Student: The target is an integrase arm-type DNA-binding domain-containing protein from Campylobacter ureolyticus, possibly just one domain of it: MATLTFTQIKKLKYPDDKKMKAYSIDSNCSLYLVCFNTGTKLYKKRIKTGYITLGNFNDLSLAEARELAVNYEKKAKIKQITISELFDELLDLKYPDTKENHNKRRKYKNKISKWILDKIGDKFIDEVDKTMLLSALKGANLETAQKALVIYRDMLKIAKSKNAALIRGLFMKLLKLKFTFSKAESRA

The starting design is an 87-residue minibinder: SDEARKKVLKEGVRIFYNAIEEIVRIKKERKAKTEDEKEEIEDEIEKISNEAVDEVLRRINKYEEEQGVELQINEKEFVELYKEYAQ

The predicted pose of the binder on its target:
Amino acid sequence: MATLTFTQIKKLKYPDDKKMKAYSIDSNCSLYLVCFNTGTKLYKKRIKTGYITLGNFNDLSLAEARELAVNYEKKAKIKQITISELFDELLDLKYPDTKENHNKRRKYKNKISKWILDKIGDKFIDEVDKTMLLSALKGANLETAQKALVIYRDMLKIAKSKNAALIRGLFMKLLKLKFTFSKAESRA
Amino acid sequence: SDEARKKVLKEGVRIFYNAIEEIVRIKKERKAKTEDEKEEIEDEIEKISNEAVDEVLRRINKYEEEQGVELQINEKEFVELYKEYAQ
């Protein structure tokens, strides 16, 4: 149960009546093999928020999968960022720091400043749990709290993966491009 | 495979295109007279934006789970696919 050999892993069967089945391969680094009924086998690591995919069984050795699982923990432990720093990252993605965005940046920051940034902005993201967040919002009306929480959720998403930040930035870029074309067509 | 990767990118392009067209429609059709009305329109646009980004991220996560690899996203490629779709 704690650690399986390569021979044991090779014998793991695809599920007969399920879409997939997860097998614990190495409990010391939370390594799993997920076998799909399509024949695909994926090495995955269990983390607090679910599973991350390390790679395909056919592409990775067991030793490589273990190394990736261990290195993920090391990378996660060394990353430290405060709530205020993370907000600044999100703000720059949505409204780059230019003169034309000055009012949008101020208005966006105002939605989250009083109830979150001013109260817990100097905390690291891993210090803030649900209780602390709800305590910070105590006294805010529902609409104010909801607006701040939408922003806070978006902040956590970009901390979670590089793709979340990249995709957000791409959306804002494409929106700006479309809006520029729309103004040009109106002048014609 | 590269085909599976491009399929996910094209799905993301479609999702973004539809969301952006909806935002453009709202800006054309709704005329705000007060600061409160302007804020309401901006809040709706924010919601549409967040939902589109979230949906694309869900598609990306599904691909990564199924293929066992991190999806490689080239910004130039995504933008060119978007322009091709929007023709």

Where do they meet?

Tutor: The binder's three helices cover a hydrophobic patch formed by the target's Ile167, Leu170, Phe171, Leu174 and Leu175, bordered by Arg168 and many lysines. All structures and binding changes here come from computation, not from the lab. Each variant is compared with the template, the best design so far.

Student: Take binder Asp54 to Arg, Ile60 to Val and Val69 to Pro. Asp54 forms a salt bridge with target Lys157, Ile60 touches Ile167, and Val69 has no steady partner. True or false: this weakens binding.

Tutor: True, it is predicted to be weaker. The binder shifts, Arg54 only grazes target Asp92 and Leu93, Val60 meets Asn163, and Pro69 stays free. Binder Asp43 also loses its salt bridges. Reversing a charge beside a lysine may contribute.

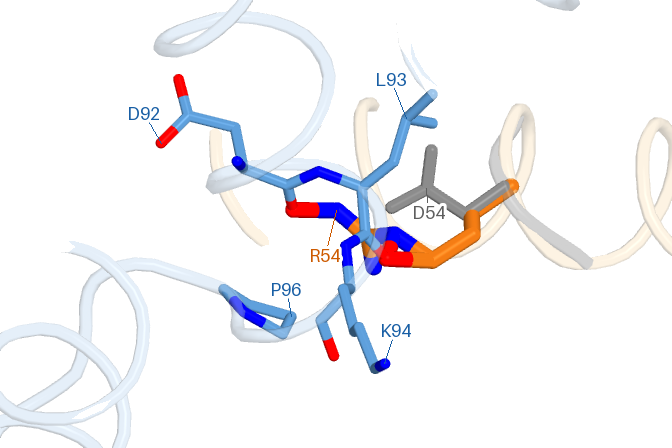
Asp54 to Arg near target Asp92, Leu93 and Lys94, overlaid with the old side chain gray, the new one orange and target residues blue. Throughout, dashed lines are the polar contacts of just the one model drawn; only those that persist from model to model count as bonds in the text.

Student: Consider Phe16 to Lys with Phe78 to His. Phe16 touches target Ile167, Leu170 and Phe171, and Phe78 touches Leu170 and Leu174. Stronger or weaker?

Tutor: Much weaker in the prediction, with no reliable placement of the binder. Both substitutions bring polar groups to the hydrophobic patch, where burying them is probably costly.

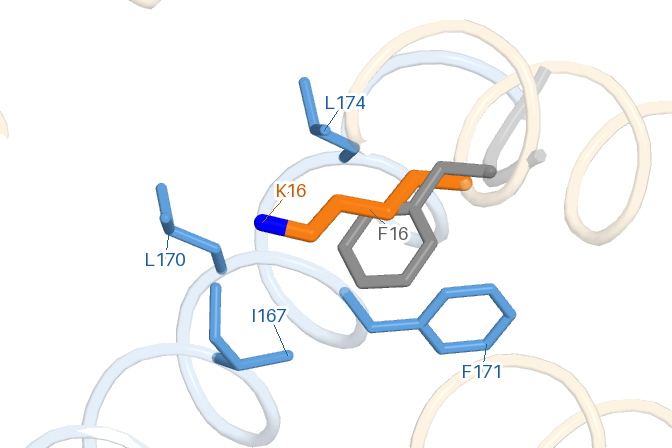
Overlay of Phe16 to Lys beside target Ile167, Leu170, Phe171 and Leu174.

Student: Should Phe16 to Val, Val53 to Ala and Leu57 to Phe be avoided? Phe16 has those same partners, Val53 touches target Arg168 and Phe171, and Leu57 touches Ala164 and Ile167.

Tutor: No, together they boost predicted binding, and this becomes the template. Val16 keeps only Phe171, Ala53 keeps Arg168, and Phe57 adds Ser161. Binder Asp54 gains a salt bridge to Arg168, while Asn50 loses its hydrogen bond there. Redistributing bulk may improve the fit, but no substitution can be credited alone.

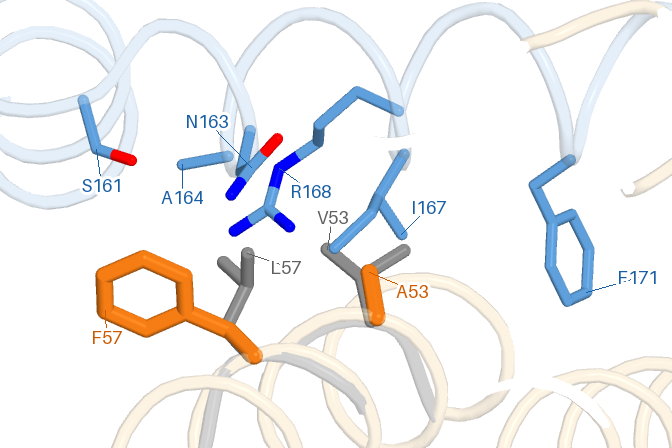
Leu57 to Phe and Val53 to Ala near target Ser161, Ala164, Ile167, Arg168 and Phe171.

Student: Neither Lys27 nor Lys38 has a steady target contact in this template. Does Lys27 to Gln with Lys38 to Leu make the binder stick better?

Tutor: No, predicted binding is far worse, and no dependable pose emerges. The contacts do not explain why.

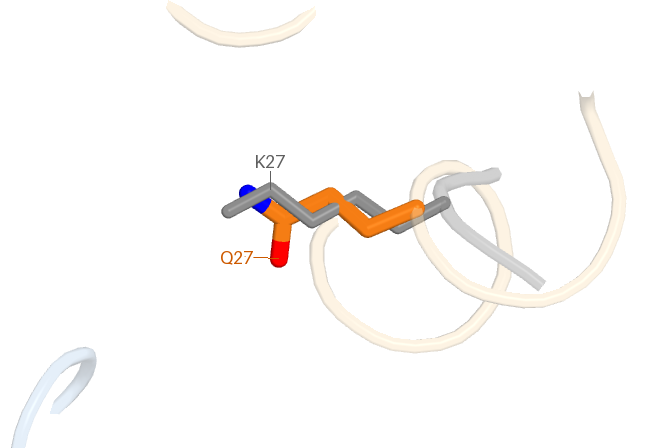
Overlay of Lys27 to Gln, with no target residue close enough to draw.

Student: Val16 touches target Phe171, and Val24 touches Lys178. True or false: Val16 to Phe with Val24 to Asn weakens binding.

Tutor: True, modelled binding falls. Yet Phe16 regains Ile167 and Leu170, and Asn24 touches both Lys178 and Phe179. Asparagine may suit those nonpolar surfaces poorly, or the ring may be too bulky. More contacts need not mean a better fit.

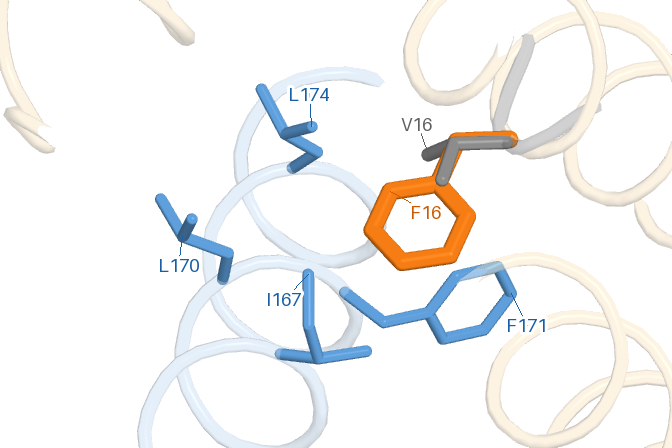
Val16 to Phe beside target Ile167, Leu170, Phe171 and Leu174.

Student: What about Glu42 to Met, Ala53 to Val and Val79 to Phe? Glu42 has no steady partner, Ala53 touches target Arg168, and Val79 touches Leu174. Stronger or weaker?

Tutor: Far weaker by prediction, and the binder's position becomes uncertain. Added bulk at the interface and one less acid near a basic surface are both plausible causes.

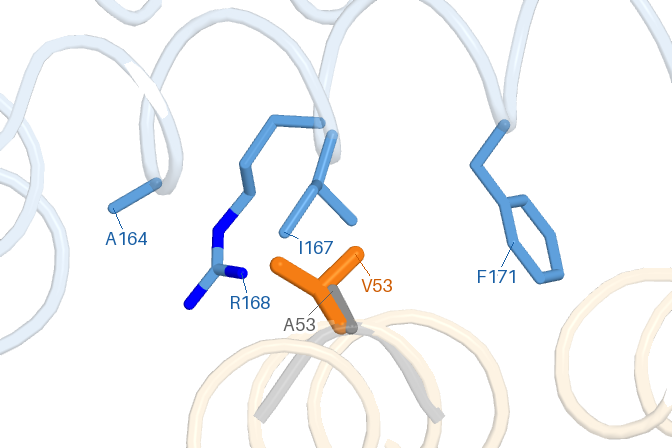
Overlay of Ala53 to Val near target Ala164, Ile167, Arg168 and Phe171.

Student: Should Val16 to Phe with Ala53 to Val be avoided? The present residues touch target Phe171 and Arg168, respectively.

Tutor: Yes, predicted binding drops sharply, with no convincing pose. This restores two starting residues while keeping Phe57, so the three larger side chains may be hard to accommodate together.

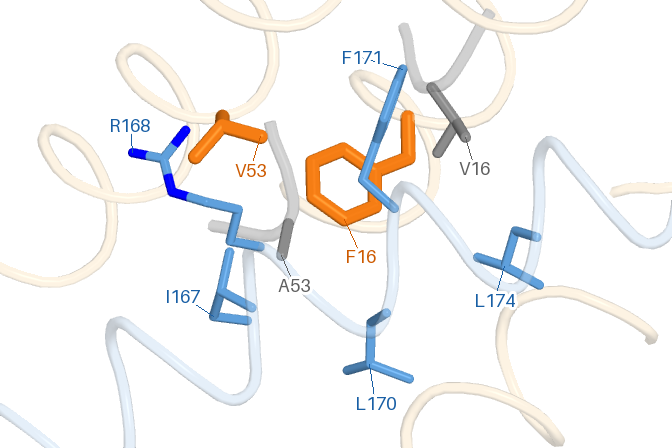
Val16 to Phe and Ala53 to Val near target Ile167, Arg168, Leu170, Phe171 and Leu174.

Student: Does Val16 to Phe with Glu42 to Met improve binding? Val16 rests against target Phe171, and Glu42 is unpaired.

Tutor: No, it is predicted to bind worse. Phe16 reaches Ile167, Leu170 and Phe171, Met42 finds no partner, and the binder moves. The ring may be making room by displacing it, though the lost charge could also matter.

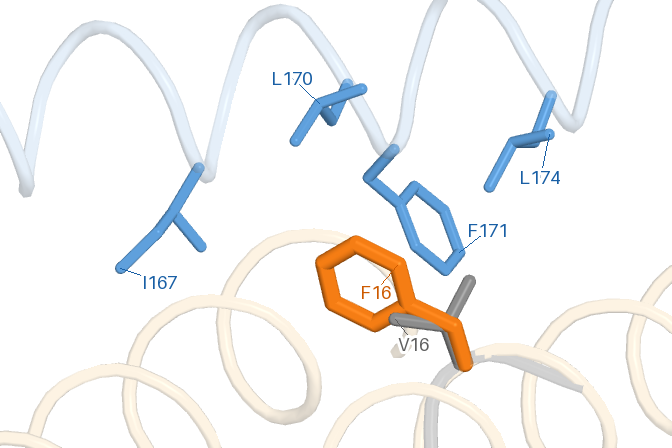
Overlay of Val16 to Phe beside target Ile167, Leu170, Phe171 and Leu174.

Student: Ile20 touches target Phe171, Leu174, Leu175 and Lys178, while Phe57 touches Ser161, Ala164 and Ile167. True or false: Ile20 to Val with Phe57 to Leu weakens binding.

Tutor: True, and the predicted loss is large, leaving no trustworthy pose. Ile20 sits centrally on the patch, so shortening it may leave a gap, although position 57 changes too.

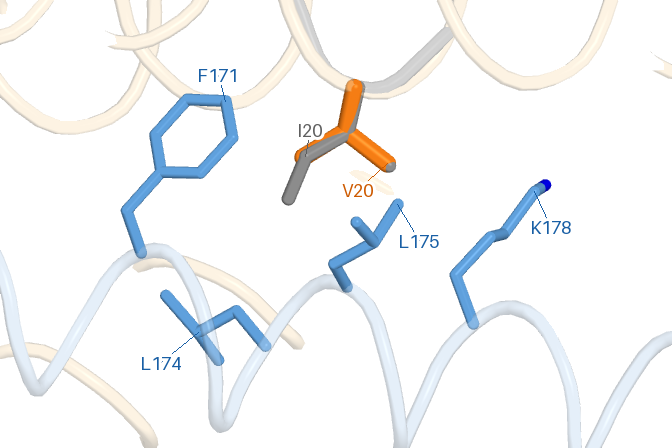
Overlay of Ile20 to Val near target Phe171, Leu174, Leu175 and Lys178.

Student: Now pair Lys38 to Leu with Phe57 to Leu. Lys38 has no steady partner, and Phe57 lies against target Ser161, Ala164 and Ile167. Stronger or weaker?

Tutor: Stronger in the prediction, making this the template. Leu57 touches Asn163 and Ala164, and Leu38 has no steady contact. Leucine may fit more easily at 57, or removing a lysine may ease repulsion from the basic target. Both substitutions appeared in earlier losses, which casts suspicion on their companions there, Lys27 to Gln and Ile20 to Val.

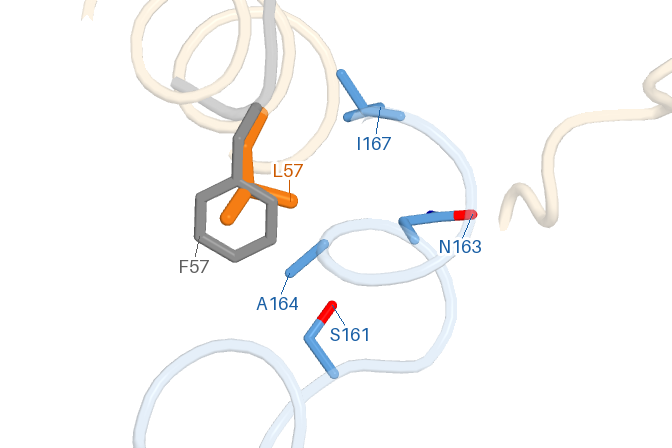
Phe57 to Leu near target Ser161, Asn163, Ala164 and Ile167.

Student: On this template, should Val16 to Phe with Ala53 to Val be avoided? The old residues still touch target Phe171 and Arg168.

Tutor: Yes, computed binding drops, though less severely than with Phe57. Phe16 adds Ile167 and Leu170, and Val53 adds Phe171. Binder Asn50 switches its hydrogen bond from Lys94 to Arg168, and Asp54 loses its salt bridge to Arg168. The extra bulk may disturb these polar contacts.

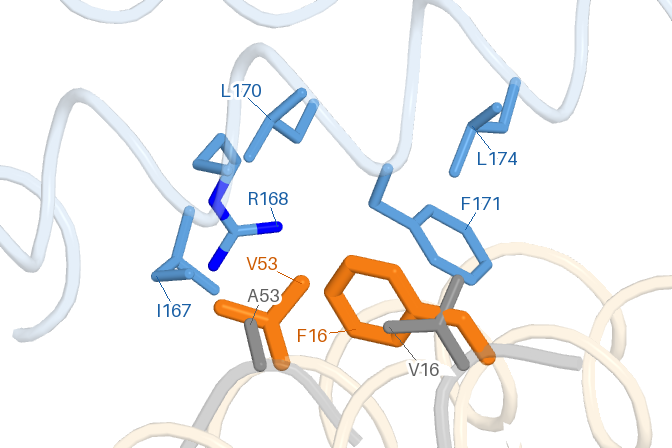
Val16 to Phe and Ala53 to Val beside target Ile167, Arg168, Leu170, Phe171 and Leu174.

Student: Gln72, in a binder loop, touches target Leu166. Glu75 touches Leu170 and forms a salt bridge with Lys173. Does Gln72 to Lys with Glu75 to Asp help?

Tutor: No, predicted binding is much worse. Lys72 has no steady contact, and Asp75 keeps Leu170 but loses the salt bridge, probably because it is shorter. Binder Leu71 also loses a backbone hydrogen bond to Asn163.

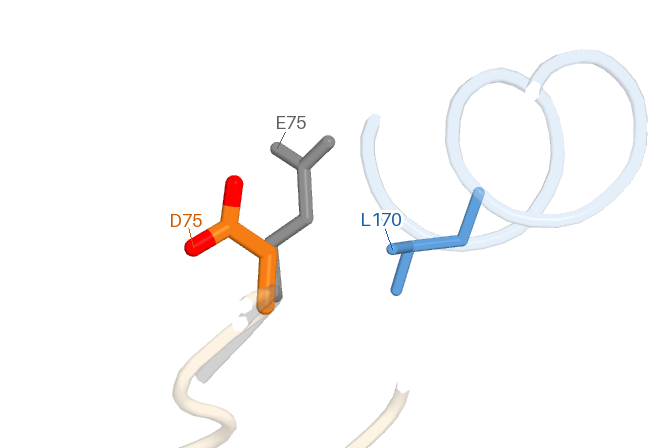
Overlay of Glu75 to Asp beside target Leu170.

Student: Asp43 pairs with target Lys111 and Lys147, Ser49 touches Phe171, and Tyr82 touches Leu174. True or false: Asp43 to Gln, Ser49 to Trp and Tyr82 to Ile weaken binding.

Tutor: True, the prediction is far weaker and gives no settled pose. Glutamine cannot form those salt bridges, tryptophan may crowd Phe171, and isoleucine may cover Leu174 less well. Their effects cannot be separated.

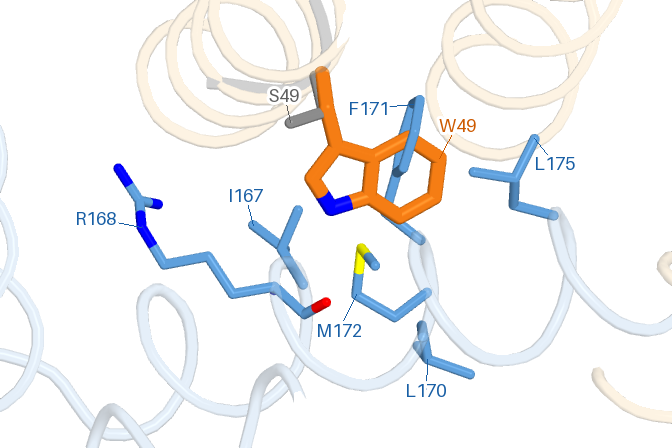
Overlay of Ser49 to Trp near target Arg168, Phe171, Met172 and Leu175.

Student: Consider Glu42 to Met with Val79 to Phe. Glu42 is unpaired, and Val79 only brushes target Leu170 and Leu174. Stronger or weaker?

Tutor: Predicted to be much weaker. Phe79 touches Leu170, Lys173 and Leu174, while Met42 remains free. The binder shifts and forms new salt bridges elsewhere, but Glu39 loses target Lys147, and Asp43 loses Lys111 and Lys147. The ring may lever it away from those lysines.

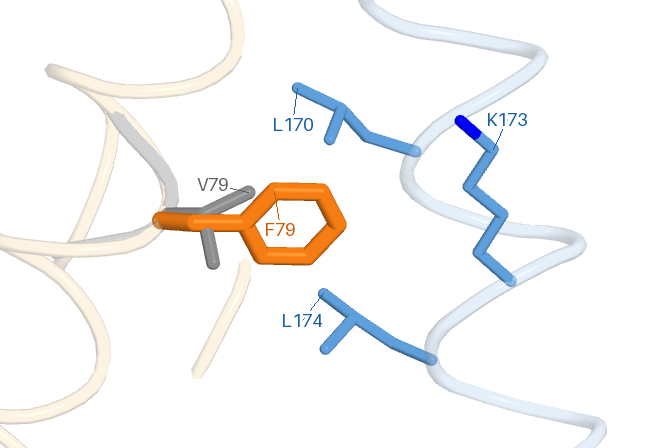
Overlay of Val79 to Phe beside target Leu170, Lys173 and Leu174.

Student: Should Ser49 to Glu with Ala53 to Val be avoided? Ser49 touches target Phe171, and Ala53 touches Arg168.

Tutor: No, predicted binding rises, and this becomes the template. Glu49 forms salt bridges with Lys94 and Arg168 while lying along Phe171 and Met172. Val53 touches Ile167, Arg168 and Phe171. Glutamate seems suited to this boundary, offering a nonpolar stem and a charged tip. Binder Asp54 again loses Arg168, so that bridge appears dispensable, and Val53 can work in the company of Glu49.

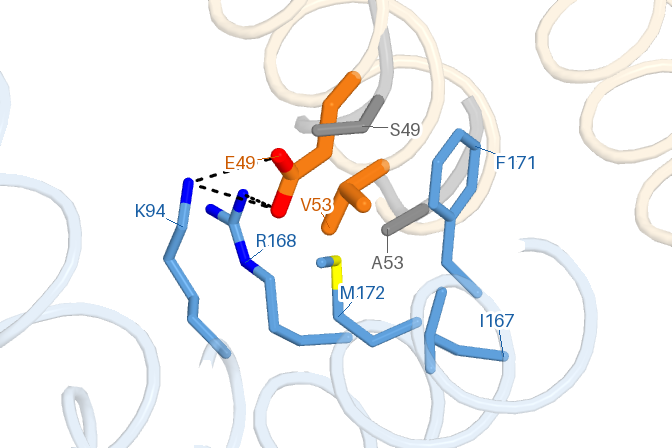
Ser49 to Glu and Ala53 to Val near target Lys94, Ile167, Arg168, Phe171 and Met172.

Student: Glu42 now pairs with target Lys107, and Val16 still touches Phe171. Does Val16 to Phe with Glu42 to Met improve binding here?

Tutor: No, predicted binding is far worse, with no reliable pose. The loss exceeds that from the same pair earlier, perhaps because methionine now removes a salt bridge.

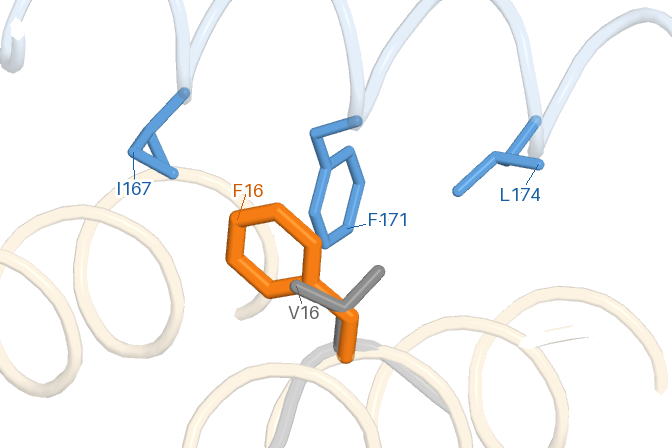
Overlay of Val16 to Phe near target Ile167, Phe171 and Leu174.

Student: Which design is best overall?

Tutor: The one that differs from the start by Phe16 to Val, Lys38 to Leu and Ser49 to Glu. It is predicted to bind far better, with a confidently modelled interface: SDEARKKVLKEGVRIVYNAIEEIVRIKKERKAKTEDELEEIEDEIEKIENEAVDEVLRRINKYEEEQGVELQINEKEFVELYKEYAQ

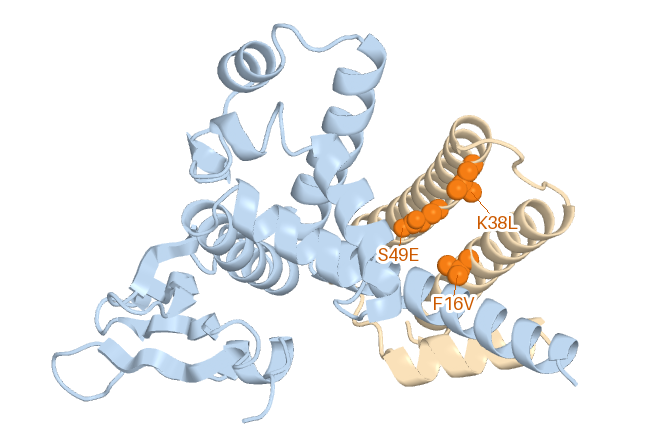
The whole final complex, with the target pale blue, the binder pale orange and side chains that differ from the start as orange spheres.

Student: What does this target want from a binder?

Tutor: The predictions favor a closely fitted hydrophobic center. Binder Val16, Ala19, Ile20, Ile23 and Val53 surround target Phe171, Phe78 and Tyr82 cover Leu174, and Val56, Ile60 and Ile73 meet Ile167. Around that center they favor acids that reach the basic rim: Glu49 to target Lys94 and Arg168, Glu42 to Lys107, Asp43 to Lys111 and Lys147, and Glu75 to Lys173.

They disfavor polar groups on the patch, shortening Ile20 or Glu75, removing rim acids, and large rings at 16, 49 or 79. Every substitution comes with others, so these preferences remain inferences.